User: Which surface does this minibinder cover on its target, a rhodanese domain-containing protein from Wallemia?

Target: MNFVQYKDIKPLTEAPTEDKVLIDVREPNEVIQGSIPSSYNLPLSKFEHALDLDDAEFKNLYGFNNPASGNDHKRDSIFFCLSGKRAAIACDLATKRGIKNIHNYQGSYADWLANEQAREQKALD

Starting binder: MTLQERLLEAYERVQARNPQQANRIRSGDSPENRYRILKAQDEEGKLTEDEKVLLAVYEEVVRSQ

Backbone model:
């Protein structure tokens, strides 16, 4: 797996593409309070079962293409959580499933918030 | 039900019915920004009933802060 930083994430939030998917593995009770823009939520609690779904069912439930699909070798999957620990678990599970092009936003939502707050403060100065 | 339980329920209903709309709403990084997104869509007549419920609950959250 590869590690990515805020500078790699910010452009995806501004110009989302189908070939780079930002995946929040936090539980919904966290996501309702805030998230990285344009991210999809695949809670870690549902992660392994979700990957076993057929492609149509996965897409219907989660809104993006199942990264475990046998024909999906071109997409980058970028996992994050609050602080990086759950995202690392998700990356390990995805690797064991044979998913390719796995990225870990190690700083996760906490790092995103810190950077956005710094950016907003600079705009006010 | 608490406000947070109502928010979770309304959010999960939108996620289940229209994951792409849930993704668009998540482009708002906070409850206030999500309220603004939903409110603008409501003014254009574009919300389903489930999404109107979510809008109302996010409005309550914003007002409670």
């Amino acid at each position: 797996m590869n590690f990515v930083q805020y500078k790699d994430i910010k452009p995806l939030t501004e110009a989302p593409t189908e070939d780079k998917v930002l995946i929040d593995v936090r539980e919904p009770n966290e996501v309702i309070q805030g998230s990285i823009p344009s991210s999809y939520n695949l809670p870690l609690s549902k992660f392994e079962h979700a990957l076993d779904l057929d492609d149509a069912e996965f897409k219907n439930l989660y809104g993006f293409n199942n990264p475990a699909s046998g024909n999906d070798h071109k997409r980058d999957s970028i996992f994050f959580c609050l602080s990086g620990k759950r995202a690392a678990i998700a990356c390990d599970l995805a690797t064991k499933r044979g998913i390719k092009n796995i990225h870990n936003y190690q700083g996760s939502y906490a790092d995103w918030l810190a950077n956005e707050q710094a950016r907003e403060q600079k705009a006010l100065d | 039900m608490t406000l947070q339980e109502r928010l979770l329920e309304a959010y999960e209903r939108v996620q289940a019915r229209n994951p792409q709309q849930a993704n668009r709403i998540r482009s708002g990084d906070s409850p206030e920004n999500r309220y603004r997104i939903l409110k603008a869509q409501d003014e254009e007549g574009k919300l389903t009933e489930d999404e109107k419920v979510l809008l109302a609950v996010y409005e309550e959250v914003v007002r409670s802060q």

Advisor: It covers the target's helical stretch from P28 to Q33, the loop from G34 to N41, and a neighboring patch around N60 and L61. All structures and binding effects discussed here are computed, and none is measured.

User: The first candidate combines P19->I and R34->A. Binder P19 rests on target N60 and L61, while R34 meets G34 and hydrogen-bonds to S35 and the V31 backbone. What happens?

Advisor: The predicted effect is strongly negative, and no reliable binding pose emerges. Losing the arginine's hydrogen bonds or the proline's rigidity could each be responsible.

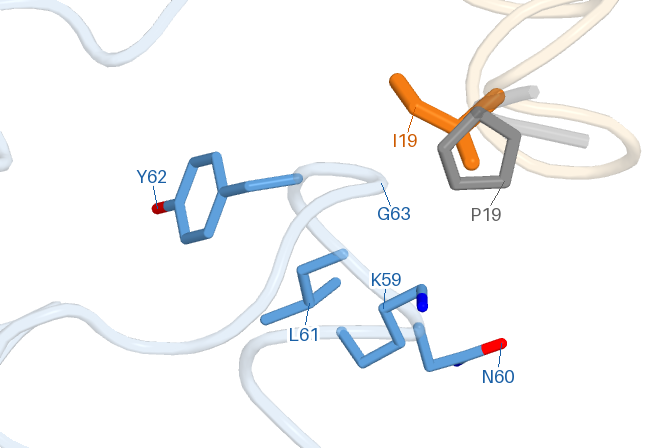
P19->I near target K59 to G63, with the old side chain gray, the new one orange and target residues blue. These views use one predicted model apiece and draw its polar contacts as dashes; only those that persist from model to model count as bonds in the text.

User: What about R26->K? The arginine lies against target V31 and hydrogen-bonds to the S39 backbone.

Advisor: It scores far below the starting design, with no dependable pose. Lysine keeps the charge, so arginine's reach and broad hydrogen-bonding tip probably matter.

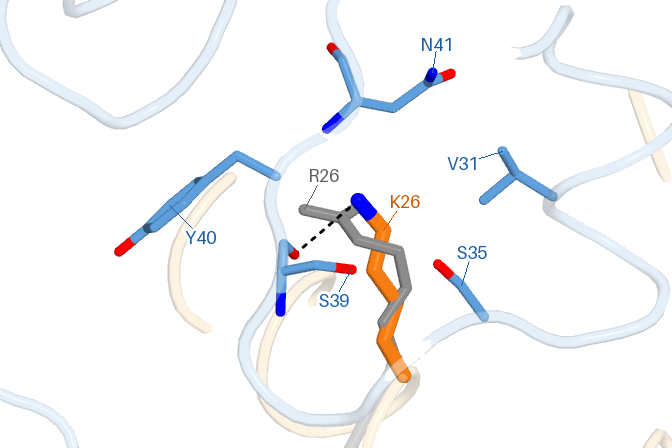
R26->K beside target V31, S39 and Y40.

User: And Q4->K with L8->R? Binder Q4 hydrogen-bonds to target Q33, and L8 sits against P28, N29 and I32.

Advisor: The pair is predicted to weaken binding sharply, leaving the binder's placement uncertain. A charge on that largely nonpolar patch is a plausible cause, though this candidate cannot separate the mutations.

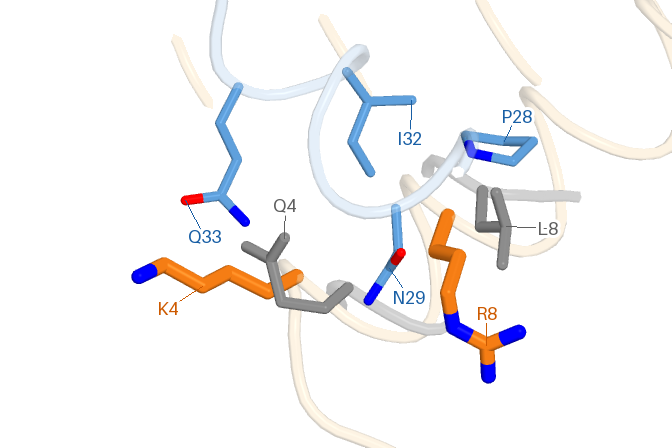
L8->R and Q4->K by target P28, N29, I32 and Q33.

User: How about Q4->E alone, at that same contact with target Q33?

Advisor: It is expected to reduce affinity, and again the pose is unresolved. Glutamate adds a negative charge and cannot donate a hydrogen bond, either of which may suit this spot poorly.

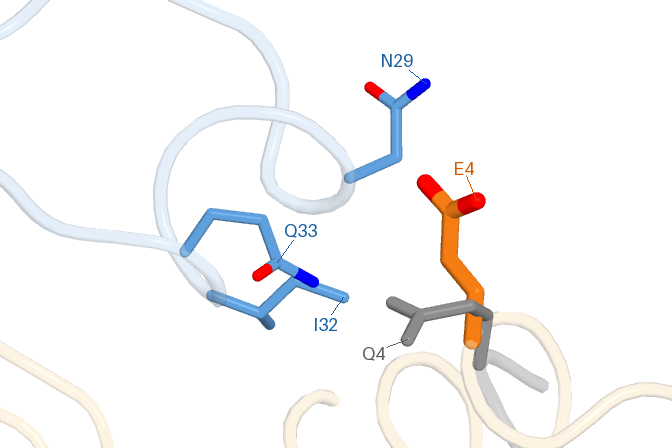
Q4->E near target N29, I32 and Q33.

User: Next is D29->G in a binder loop. The aspartate touches target P37 and lies near the like charge of E116.

Advisor: The predicted effect is strongly positive, and this becomes the incumbent. G29 forms a backbone-to-backbone hydrogen bond with target S35, as binder S27 now does with S38. Binder Q20 also bonds to target N60, and R34 to the I32 backbone, while E12, Q15 and N23 lose contacts. Glycine probably lets the loop settle closer, and removing the repulsion may help.

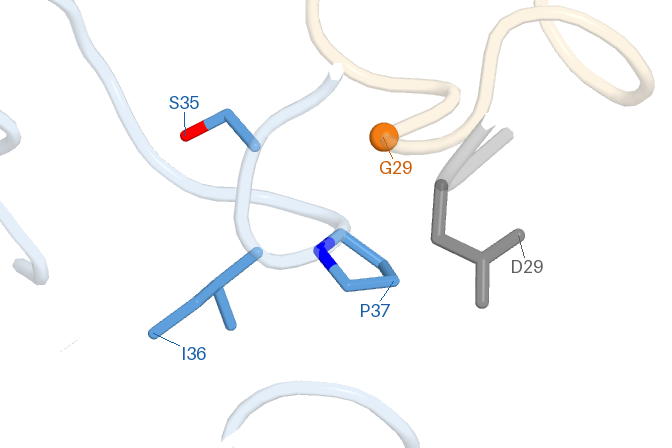
D29->G against target S35, I36 and P37.

User: On that incumbent, what do Q4->K and N18->D do? Binder Q4 now leans on target Q33, and N18 has no lasting target contact.

Advisor: The candidate scores about level, so the incumbent stays. K4 reaches target N29 as well as Q33, and D18 makes no stable contact. Lysine seems tolerable here, which casts suspicion on L8->R in the earlier pair.

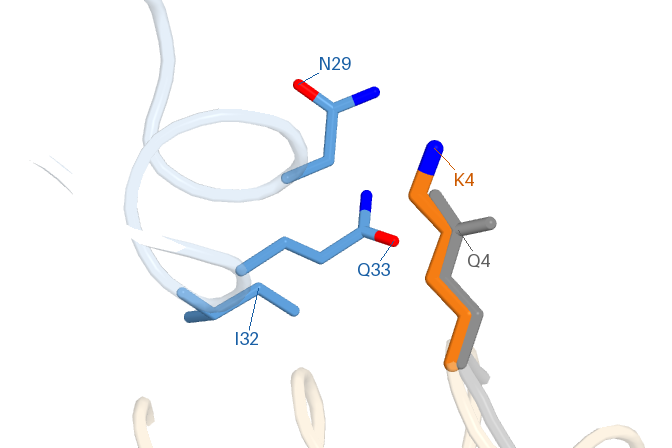
Q4->K near target N29, I32 and Q33.

User: Suppose L7->Y accompanies R26->K. Binder L7 touches target I32, while R26 spans V31, Y40 and N41 and bonds to the S39 backbone.

Advisor: Together they are predicted to weaken binding. The pose shifts: Y7 touches target P28 and I32, and K26 lies along S38, S39 and Y40, bonding backbone to backbone with S38. Binder L8 and Y11 both lose target I32. That disrupted packing may explain the loss, but neither mutation is isolated here.

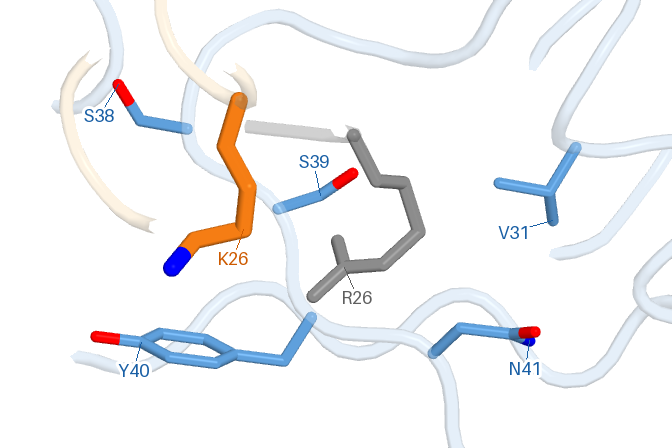
R26->K among target V31 and S38 to N41.

User: What of G29->Q, where the glycine's backbone bonds to target S35?

Advisor: It scores far below the incumbent. Q29 keeps that bond, touches target P37 and hydrogen-bonds to W112, but the bonds from binder S27 to target S38 and from Q20 to N60 disappear. Even an uncharged side chain seems to disturb the loop's fit.

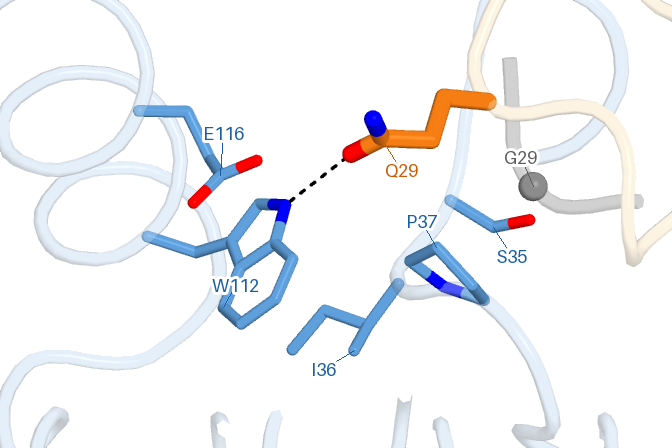
G29->Q with target S35, P37, W112 and E116.

User: And R13->K, at a binder helix position with no persistent target contact?

Advisor: The predicted effect is neutral, and the incumbent stands. K13 makes no lasting contact either, as might be expected of a conservative swap outside the interface.

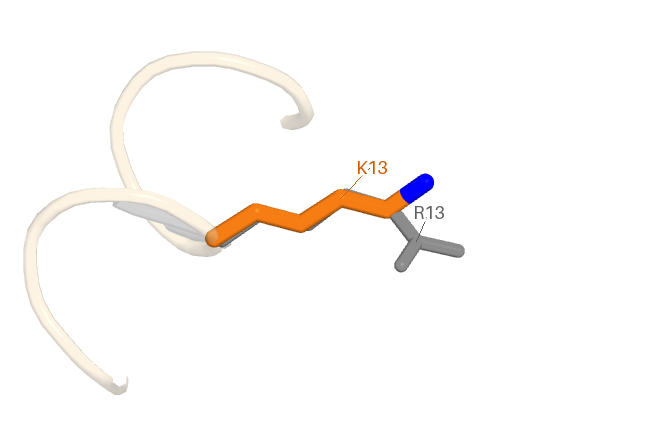
R13->K, with no target residue close enough to draw.

User: What follows from L8->F with E12->Q? Binder L8 contacts target P28, N29 and I32, and E12 just grazes P28.

Advisor: They are expected to reduce affinity greatly. F8 and Q12 meet the same residues as before, so the contacts do not explain it. The ring may fit less well than leucine, or the lost charge may matter.

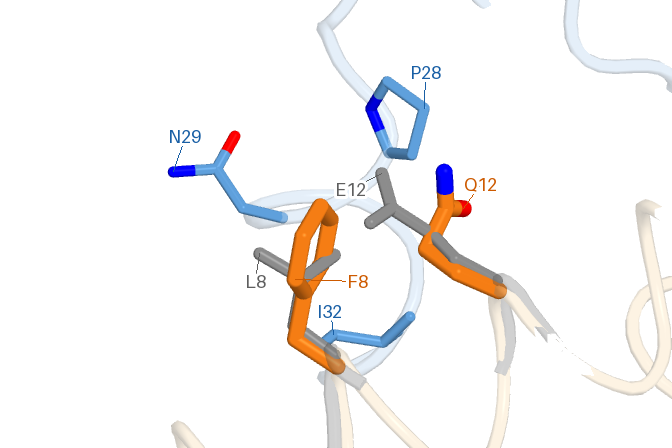
L8->F and E12->Q by target P28, N29 and I32.

User: Consider A22->M with Q41->L. Neither binder residue has a steady contact with the target.

Advisor: This pair is predicted to strengthen binding, and both mutations carry forward into the new incumbent. Neither new side chain holds a target contact. Elsewhere, binder E12 regains target P28, Q15 bonds to the L61 backbone again, and P19 meets Y62, while Q20, R26 and R34 each give up an interaction. The benefit is presumably indirect, perhaps through the binder's own helix packing, and cannot be assigned to either mutation.

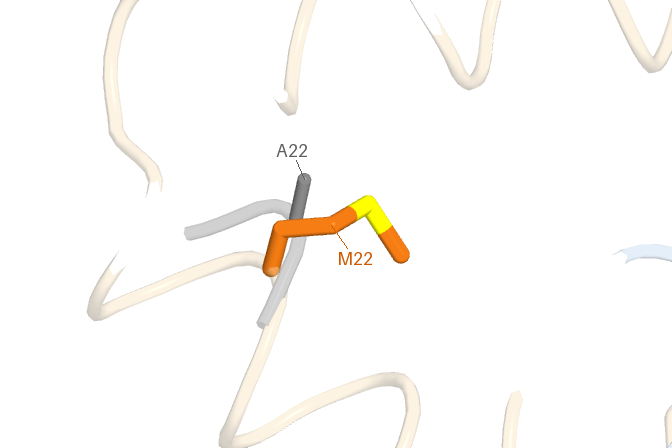
A22->M, with no target residue near enough to show.

User: Now Q4->E with L8->A? Binder Q4 only brushes target I32 and Q33, while L8 still covers P28, N29 and I32.

Advisor: The predicted effect is negative. E4 stays peripheral, A8 scarcely reaches target I32, and binder Y11, Q15 and P19 lose contacts. Alanine is probably too small to cover the patch, although Q4->E is also unfavorable alone on the starting design.

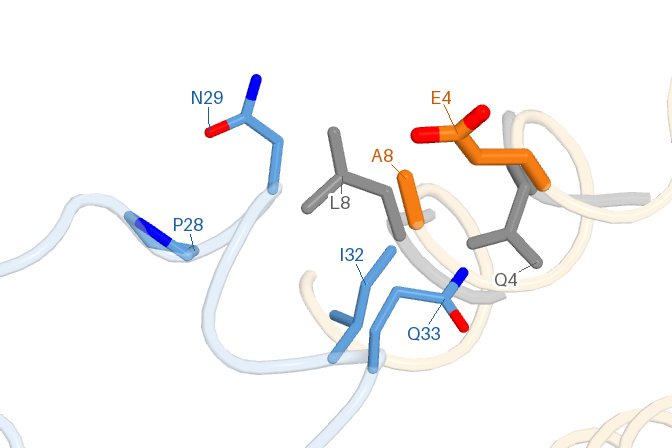
L8->A and Q4->E near target P28, N29, I32 and Q33.

User: What if G29->D restores aspartate at the backbone bond with target S35?

Advisor: That scores far below the incumbent. D29 retains the bond and touches target P37, but binder P19 loses target Y62, and Q20 and N23 lose G63. A side chain here may tilt the neighboring helix off that patch.

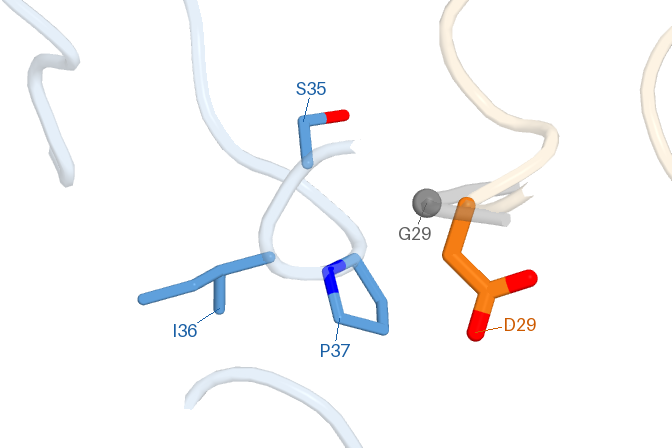
G29->D beside target S35, I36 and P37.

User: And G29->Y, at the same contact with target S35?

Advisor: It is expected to reduce affinity markedly. Y29 keeps the backbone bond, lies on target P37 and hydrogen-bonds to E120. However, binder S27 loses its bond to target S38, R26 leaves N41, and Q20 leaves G63. As with glutamine, new contacts apparently fail to repay the disturbance nearby.

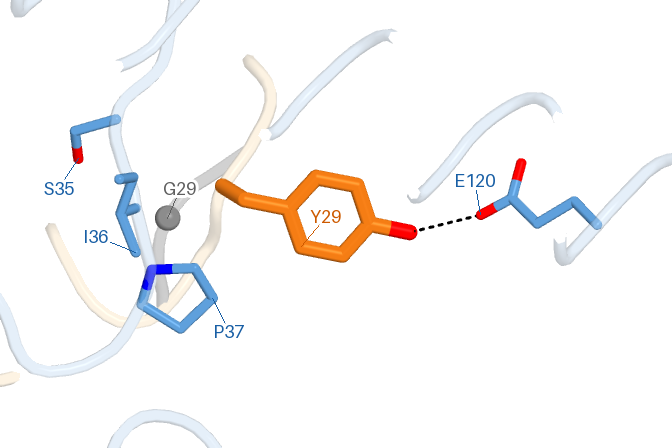
G29->Y with target S35, P37 and E120.

User: How does G28->F fare with G29->D? Binder G28 skims target P37, and G29 bonds to S35.

Advisor: The combination is predicted to weaken binding. F28 finds no stable partner, D29 keeps the bond and touches target P37, and binder P19, Q20 and N23 lose contacts. G29->D alone does more harm, so aspartate could account for the loss.

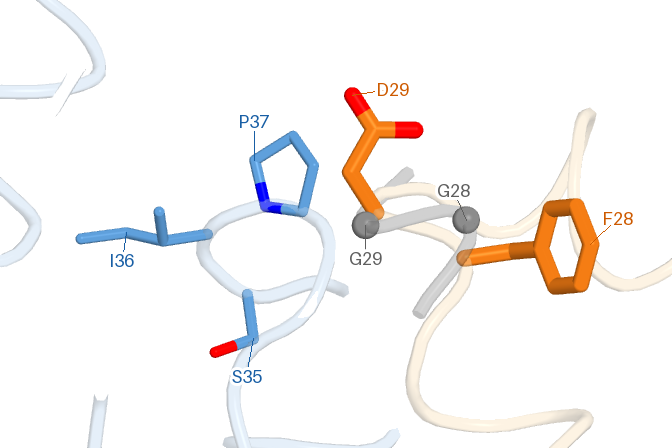
G29->D and G28->F near target S35, I36 and P37.

User: What about G28->L alone, replacing that light touch on target P37?

Advisor: The predicted effect is strongly negative. L28 has no lasting target contact, and binder P19, Q20 and N23 lose their hold on target Y62 and G63. The binder's local shape may change, but the contacts do not explain why leucine does so poorly when phenylalanine seems to add no penalty alongside D29.

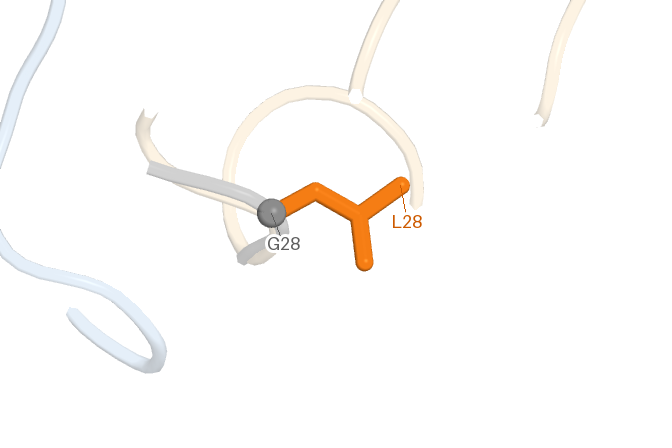
G28->L, with no target residue within drawing range.

User: Which design comes out best overall?

Advisor: The incumbent carrying D29->G, A22->M and Q41->L scores far above the start, with a confidently predicted interface.

Final binder: MTLQERLLEAYERVQARNPQQMNRIRSGGSPENRYRILKALDEEGKLTEDEKVLLAVYEEVVRSQ

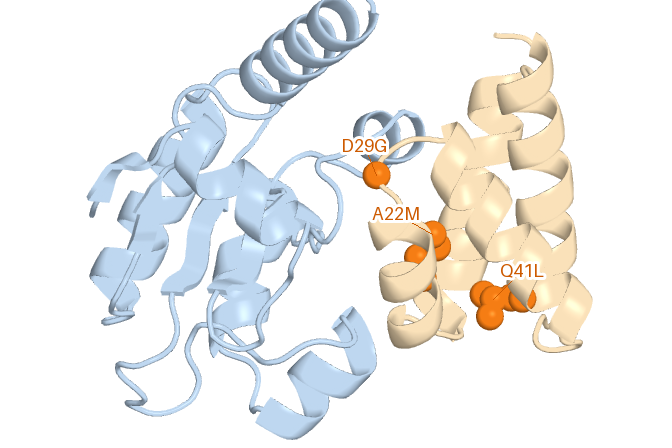
The final complex, with the target pale blue, the binder pale orange and side chains that differ from the start as orange spheres.

User: So what does this target want from a binder?

Advisor: The predictions favor nonpolar cover over target P28 and I32, supplied by binder L7, L8 and Y11. Keep leucine at position 8, since candidates with arginine, phenylalanine or alanine there all score lower, though each includes another mutation.

Along the target's loop, they favor close backbone pairing, binder S27 with target S38 and G29 with S35. Glycine at 29 is the clearest preference, ahead of aspartate, glutamine and tyrosine. Arginine is favored over lysine at 26, against target V31 and N41.

The modelled interface also uses polar binder side chains to bond to the target's backbone: R34 to V31, Y58 to I32, Q15 to L61, and N23 to Y62 and G63. Binder P19 rests on target L61 and Y62. These roles are not tested one at a time.

Away from the interface, binder M22 and L41 are favored as a pair. The predictions argue against glutamate at binder position 4, leucine at 28, and adding a side chain at 29 merely to gain contacts.